# Side-chain swaps in a minibinder against a halobacterial UspA-like protein

The binder covers a mostly helical surface of the universal stress protein UspA-like protein from Halobacteria. Exposed methionine and aromatic side chains form a nonpolar patch there, bordered by acidic residues, glutamines and an arginine.

Target sequence: MNRGLVAVSDTDRHRELLRSAGEFAAGADAELILFSTLSYDEYEDGKDAMKGFEQIEGTDYGIDTFRNQLEQRIESLANQVLDDLDVEYRIVPRIVDDRSEADEILDAAEETESDHIFIVGQKRSPTGKALFGDVAQSVILGFDGRVTVDLE

Starting binder, 63 residues: MEKLKEKDFKSKEEYFKELKKTPKKLEEDFKKDPASVSQNPYNQEIFYNLLDLFIERNLAKAQ

All structures and outcomes here come from a predictive model rather than measurement, and real binding may differ. Each step applies one or two swaps to the baseline, the best design so far.

## Step 1: Lys20 to Leu and Pro23 to Ala

In binder helix 1, Lys20 has no steady target contact, while Pro23 rests against target Ala49, Met50 and Phe53. Swapping them for Leu and Ala is predicted to be beneficial, and both carry forward. Ala23 keeps only Phe53, and Leu20 grazes Ala49. Removing proline may steady the helix, but neither swap can be credited alone.

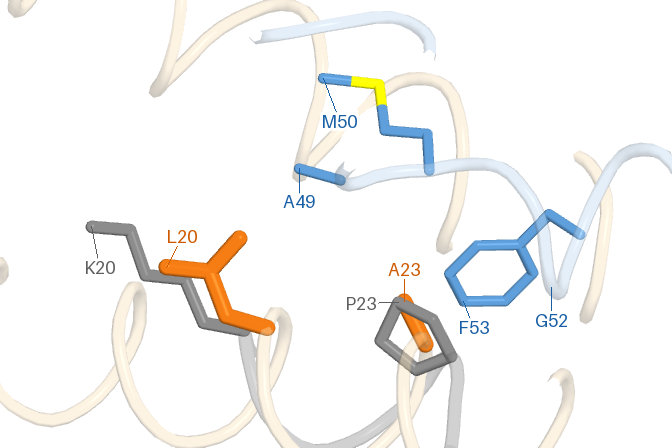
Pro23 to Ala and Lys20 to Leu, with old side chains gray, new ones orange, and target Ala49, Met50, Gly52 and Phe53 blue. Here and below, any dashes link polar atoms that lie close in one sampled model; only those that persist from model to model count as bonds in the text.

## Step 2: Ala23 to Ile and Leu59 to Arg

Binder Ala23 touches target Phe53. Leu59, in helix 2, lies against target Leu70, Arg73 and Ile74 and shares a backbone hydrogen bond with Asp10. With Ile and Arg, the design is far inferior by the score and is dropped. The binder can no longer be placed reliably. A positive charge may be unwelcome beside Arg73, or Ile may crowd Phe53.

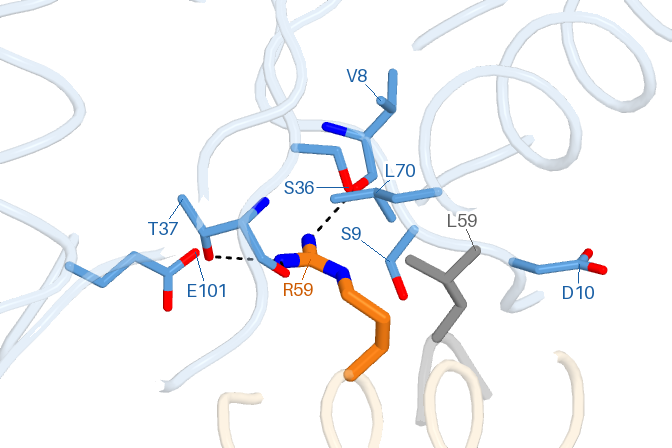
Leu59 to Arg, with target Ser9, Asp10, Leu70 and nearby residues.

## Step 3: Phe54 to Ser

Phe54, in binder helix 2, sits among target Glu42, Asp45, Gly46, Met50 and Phe66. Ser is predicted to weaken binding greatly, so Phe stays. No dependable bound arrangement emerges. The ring probably fills the space over Gly46, which a small polar side chain would leave empty.

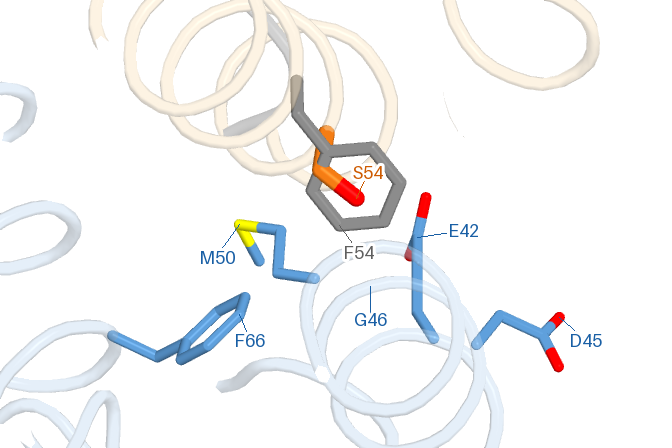
Phe54 to Ser, with target Glu42, Asp45, Gly46, Met50 and Phe66.

## Step 4: Leu19 to Phe

Leu19, in binder helix 1, only brushes target Phe53. Phe is predicted to be strongly deleterious and is discarded. The binder's placement becomes uncertain. So slight a contact hardly explains this, and the ring may instead disturb the binder's own fold.

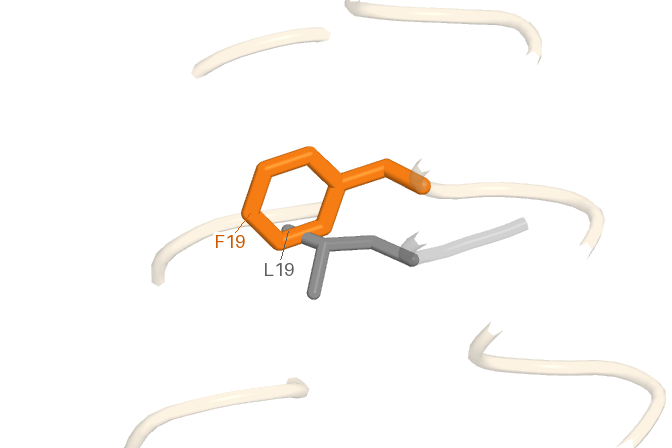
Leu19 to Phe, with no target residue near enough to draw.

## Step 5: Phe47 to Ile and Gln63 to Lys

Phe47, in binder helix 2, contacts target Met50, Phe53, Tyr61 and Thr65, while the terminal Gln63 just reaches target Glu101. With Ile and Lys, the modelled interaction gets weaker, and the baseline stands. Ile47 meets target Phe53, Glu57 and Tyr61, and Lys63 hydrogen-bonds to the backbone of target Thr37. Binder positions 47, 50 and 54 all lose Met50, a plausible cost, although the swaps are not separated.

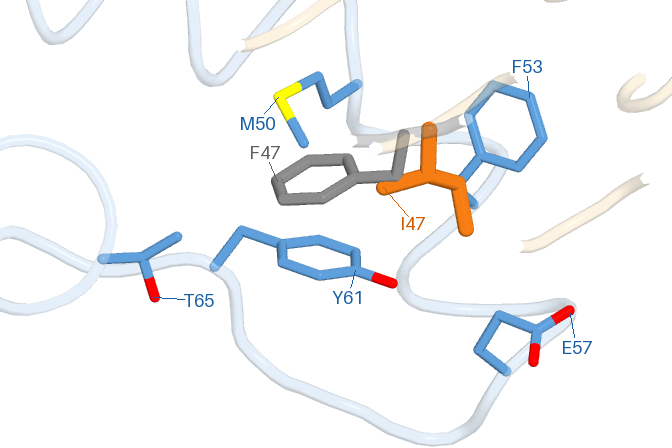
Phe47 to Ile, with target Met50, Phe53, Glu57, Tyr61 and Thr65.

## Step 6: Asn40 to Ser and Glu56 to Lys

Binder loop residue Asn40 skims target Glu57. Glu56, in helix 2, forms a salt bridge with target Arg73 but lies near the like-charged Asp10. Ser and Lys together are predicted to weaken binding and are not kept. Ser40 has no steady partner, and Lys56 puts a positive charge beside Arg73. Trading attraction for repulsion is the likelier cause.

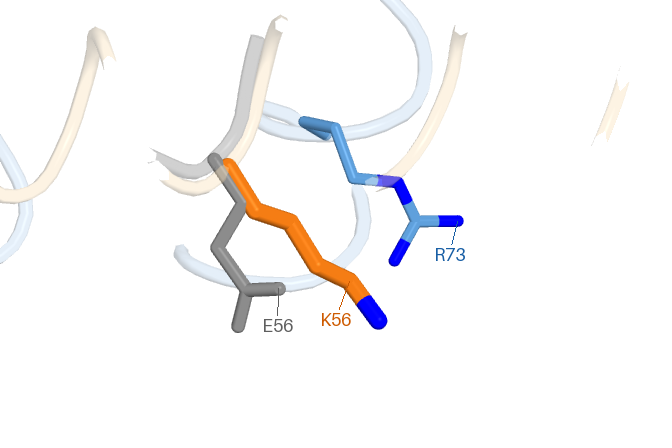
Glu56 to Lys, with target Arg73.

## Step 7: Ile46 to His

Ile46, in binder helix 2, leans on target Phe53. His is superior by the score and joins the baseline. It still touches Phe53, now joined by binder Thr22, while binder Tyr48 reaches target Tyr61 and Glu56 is no longer close to target Asp10. The flat imidazole may fit the phenyl ring better and let the binder settle differently.

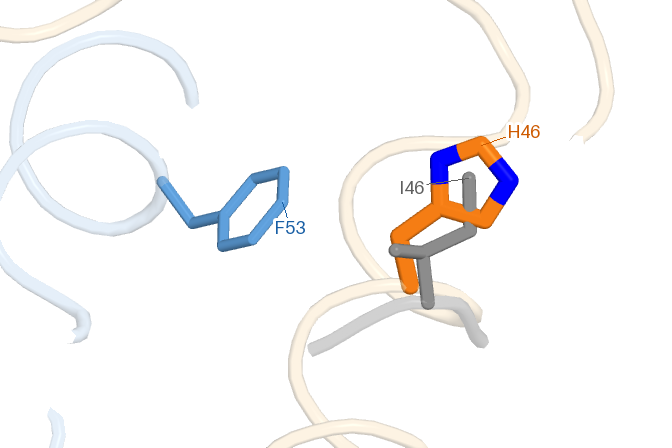
Ile46 to His, with target Phe53.

## Step 8: Phe47 to Leu

Binder Phe47 lies against target Met50, Phe53, Tyr61 and Thr65. Leu is predicted to strengthen binding and carries forward. It keeps Met50, Phe53 and Tyr61 and exchanges Thr65 for Glu54 and Thr59, while binder Tyr48 gains a hydrogen bond to target Gln69. Shape seems to matter more than aromaticity here. Leu branches farther from the backbone than Ile, which may help it reach Met50.

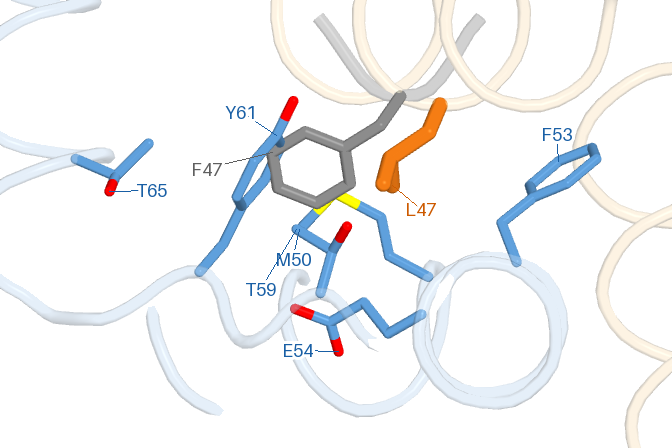
Phe47 to Leu, with target Met50, Phe53, Glu54, Thr59, Tyr61 and Thr65.

## Step 9: Gln44 to His and Tyr48 to Gln

In binder helix 2, Gln44 touches target Glu57 and Tyr48 hydrogen-bonds to target Gln69. The change to His and Gln is predicted to be neutral, leaving the baseline in place. His44 hydrogen-bonds to Glu57, and Gln48 to target Tyr61. New polar bonds may merely offset the lost one, especially where water competes for the same groups.

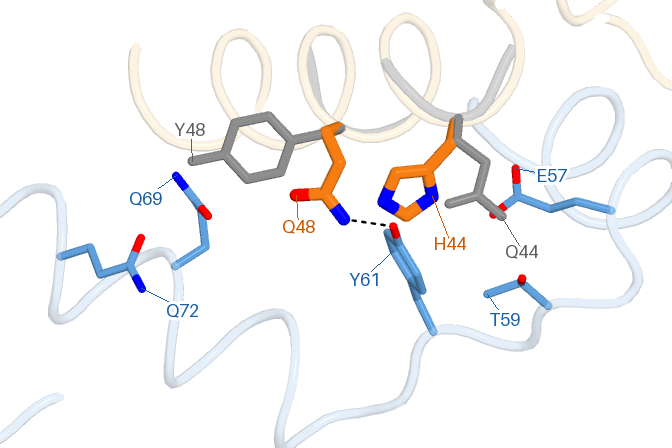
Gln44 to His and Tyr48 to Gln, with target Glu57, Thr59, Tyr61, Gln69 and Gln72.

## Step 10: Leu51 to Val and Asn58 to Gln

In binder helix 2, Leu51 nestles among target Met50, Tyr61, Phe66 and Gln69, and Asn58 meets target Leu38 and Glu42. With Val and Gln, the modelled interaction gets much weaker, and neither is kept. Val51 loses Met50 and Tyr61, Gln58 loses Glu42, and binder Tyr48 loses its hydrogen bond to Gln69. Val may be too short to fill this nonpolar site.

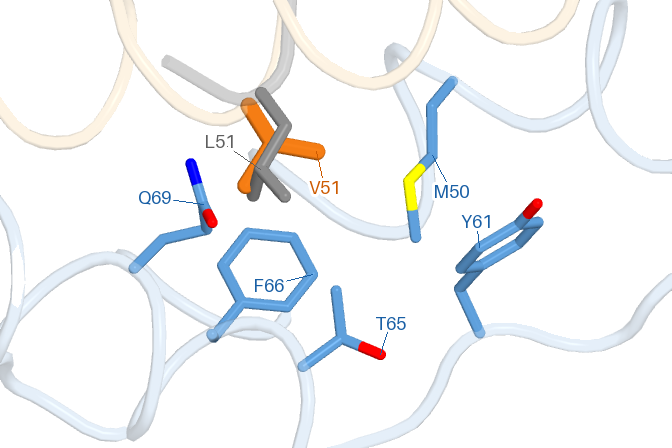
Leu51 to Val, with target Met50, Tyr61, Thr65, Phe66 and Gln69.

## Step 11: Asn58 to Gln

Binder Asn58, beside target Leu38 and Glu42, now changes alone. The design is about level by the score, so Asn stays. Gln retains both partners, suggesting room for its extra methylene. This points to Val51, alone or in combination, as the source of the loss in step 10.

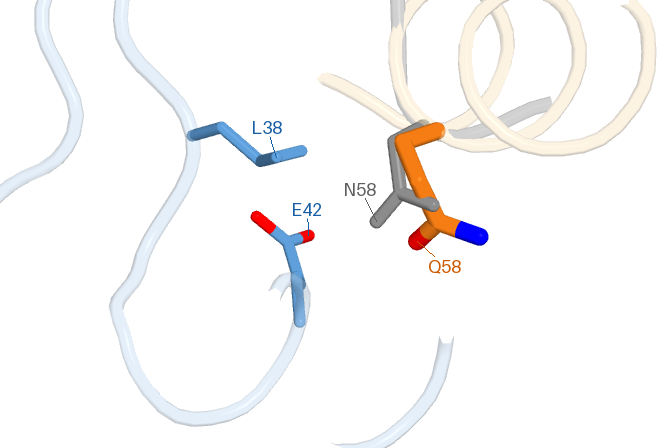
Asn58 to Gln, with target Leu38 and Glu42.

## Step 12: Phe30 to Gln

Phe30, in binder helix 1, covers target Gln55 and Ile56. Gln is predicted to be highly deleterious and is set aside. It reaches only Gln55. A polar amide is probably a poor substitute for a ring that shields Ile56 from water.

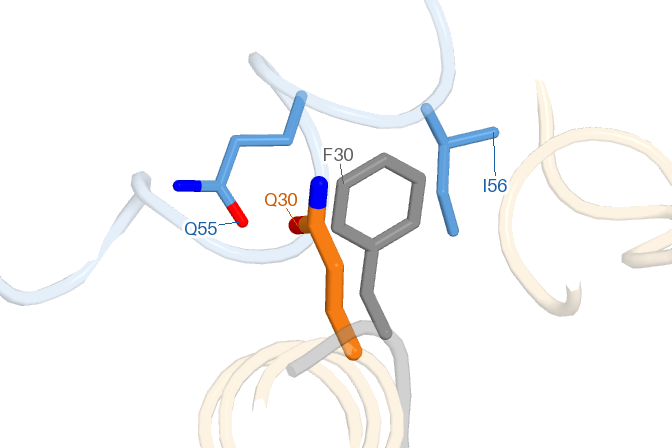
Phe30 to Gln, with target Gln55 and Ile56.

## Step 13: Leu20 to Ile

Binder Leu20 makes glancing contact with target Ala49. With Ile, the modelled interaction is essentially unchanged, and Leu remains. Ile20 has no steady target contact, which suggests that touching Ala49 from here contributes little.

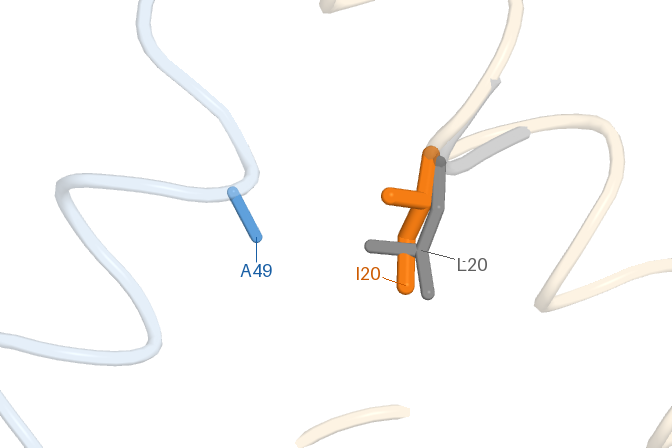
Leu20 to Ile, with target Ala49.

## Step 14: Phe54 to Tyr

Binder Phe54 now contacts target Glu42, Asp45, Gly46 and Phe66. Tyr is predicted to be neutral and is not adopted. It trades Asp45 for target Met50 and hydrogen-bonds to the backbone at Glu42 and Gly46. Unlike Ser, it preserves the ring, and its new bonds may only repay the cost of removing water from the hydroxyl.

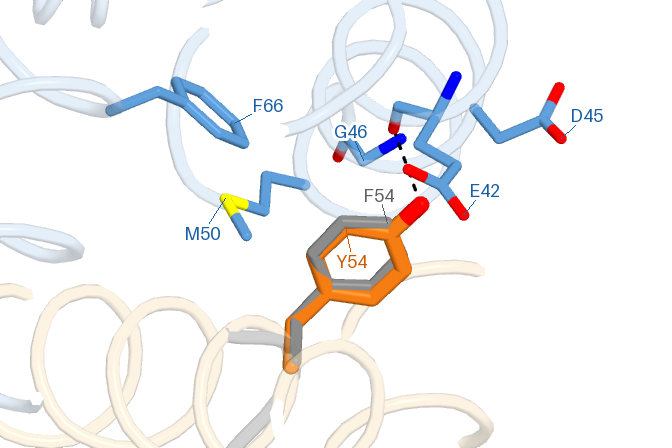
Phe54 to Tyr, with target Glu42, Asp45, Gly46, Met50 and Phe66.

## Step 15: Leu19 to Ile

Binder Leu19 lies at the fringe of target Phe53. Its isomer Ile is far inferior by the score, so the baseline holds. Ile19 contacts Phe53 more fully, and binder Gln39 and Asn43 gain hydrogen bonds to the target, so the contacts do not explain the result. As with Phe, the binder's own packing may depend on the shape of Leu.

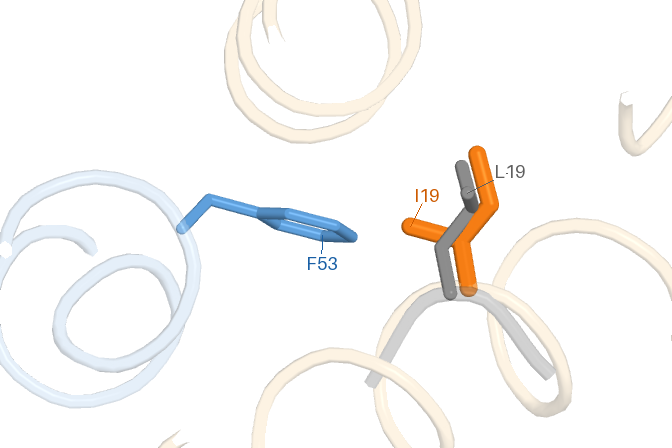
Leu19 to Ile, with target Phe53.

## Step 16: Phe30 to Pro

Binder Phe30 spans target Gln55 and Ile56. Pro is predicted to weaken binding and is not retained. It holds Ile56 but loses Gln55, and may strain the helix. Keeping some nonpolar cover on Ile56 could explain why it costs less than Gln.

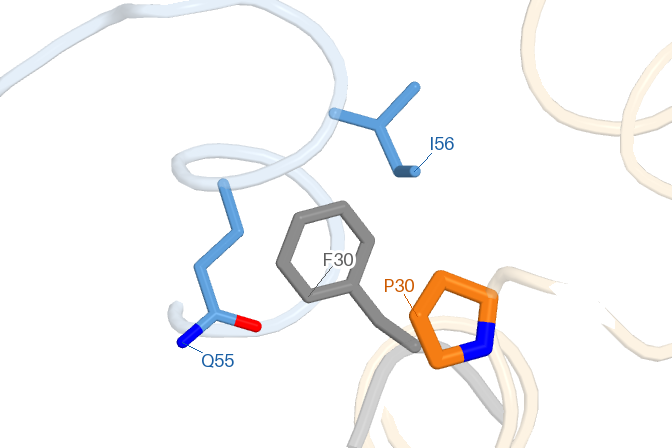
Phe30 to Pro, with target Gln55 and Ile56.

## Final design: Lys20 to Leu, Pro23 to Ala, Ile46 to His and Phe47 to Leu

The best design is the baseline reached in step 8. It is far superior to the start by the score, and its interface is predicted with confidence.

Final sequence: MEKLKEKDFKSKEEYFKELLKTAKKLEEDFKKDPASVSQNPYNQEHLYNLLDLFIERNLAKAQ

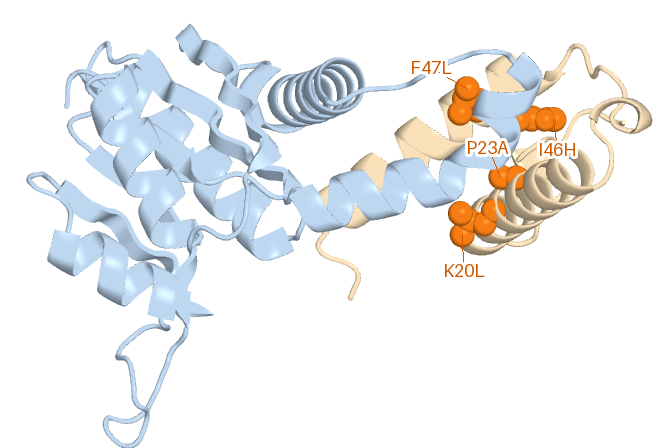
The whole final complex, with the target pale blue, the binder pale orange, and side chains that differ from the start as orange spheres.

## What the predictions favor on this target

The predictions favor a closely fitted nonpolar face on binder helix 2. Leu47 and Leu51 share target Met50 and Tyr61, and an aromatic ring at position 54, either Phe or Tyr, covers target Gly46 and Phe66. Binder Ala23, Leu26, His46 and Leu50 help surround target Phe53, while Phe30 shields target Ile56. Around target Arg73, the favored design keeps acidic Asp52 and Glu56 and nonpolar Leu59.

Binder positions 20 and 58 tolerate conservative swaps, and extra hydrogen bonds bring no evident predicted gain. The predictions disfavor removing the rings at 30 and 54, and replacing Leu19 with Phe or Ile despite its slight target contact. Paired swaps also argue, less directly, against β-branched side chains at 47 and 51 and against positive charges near target Arg73.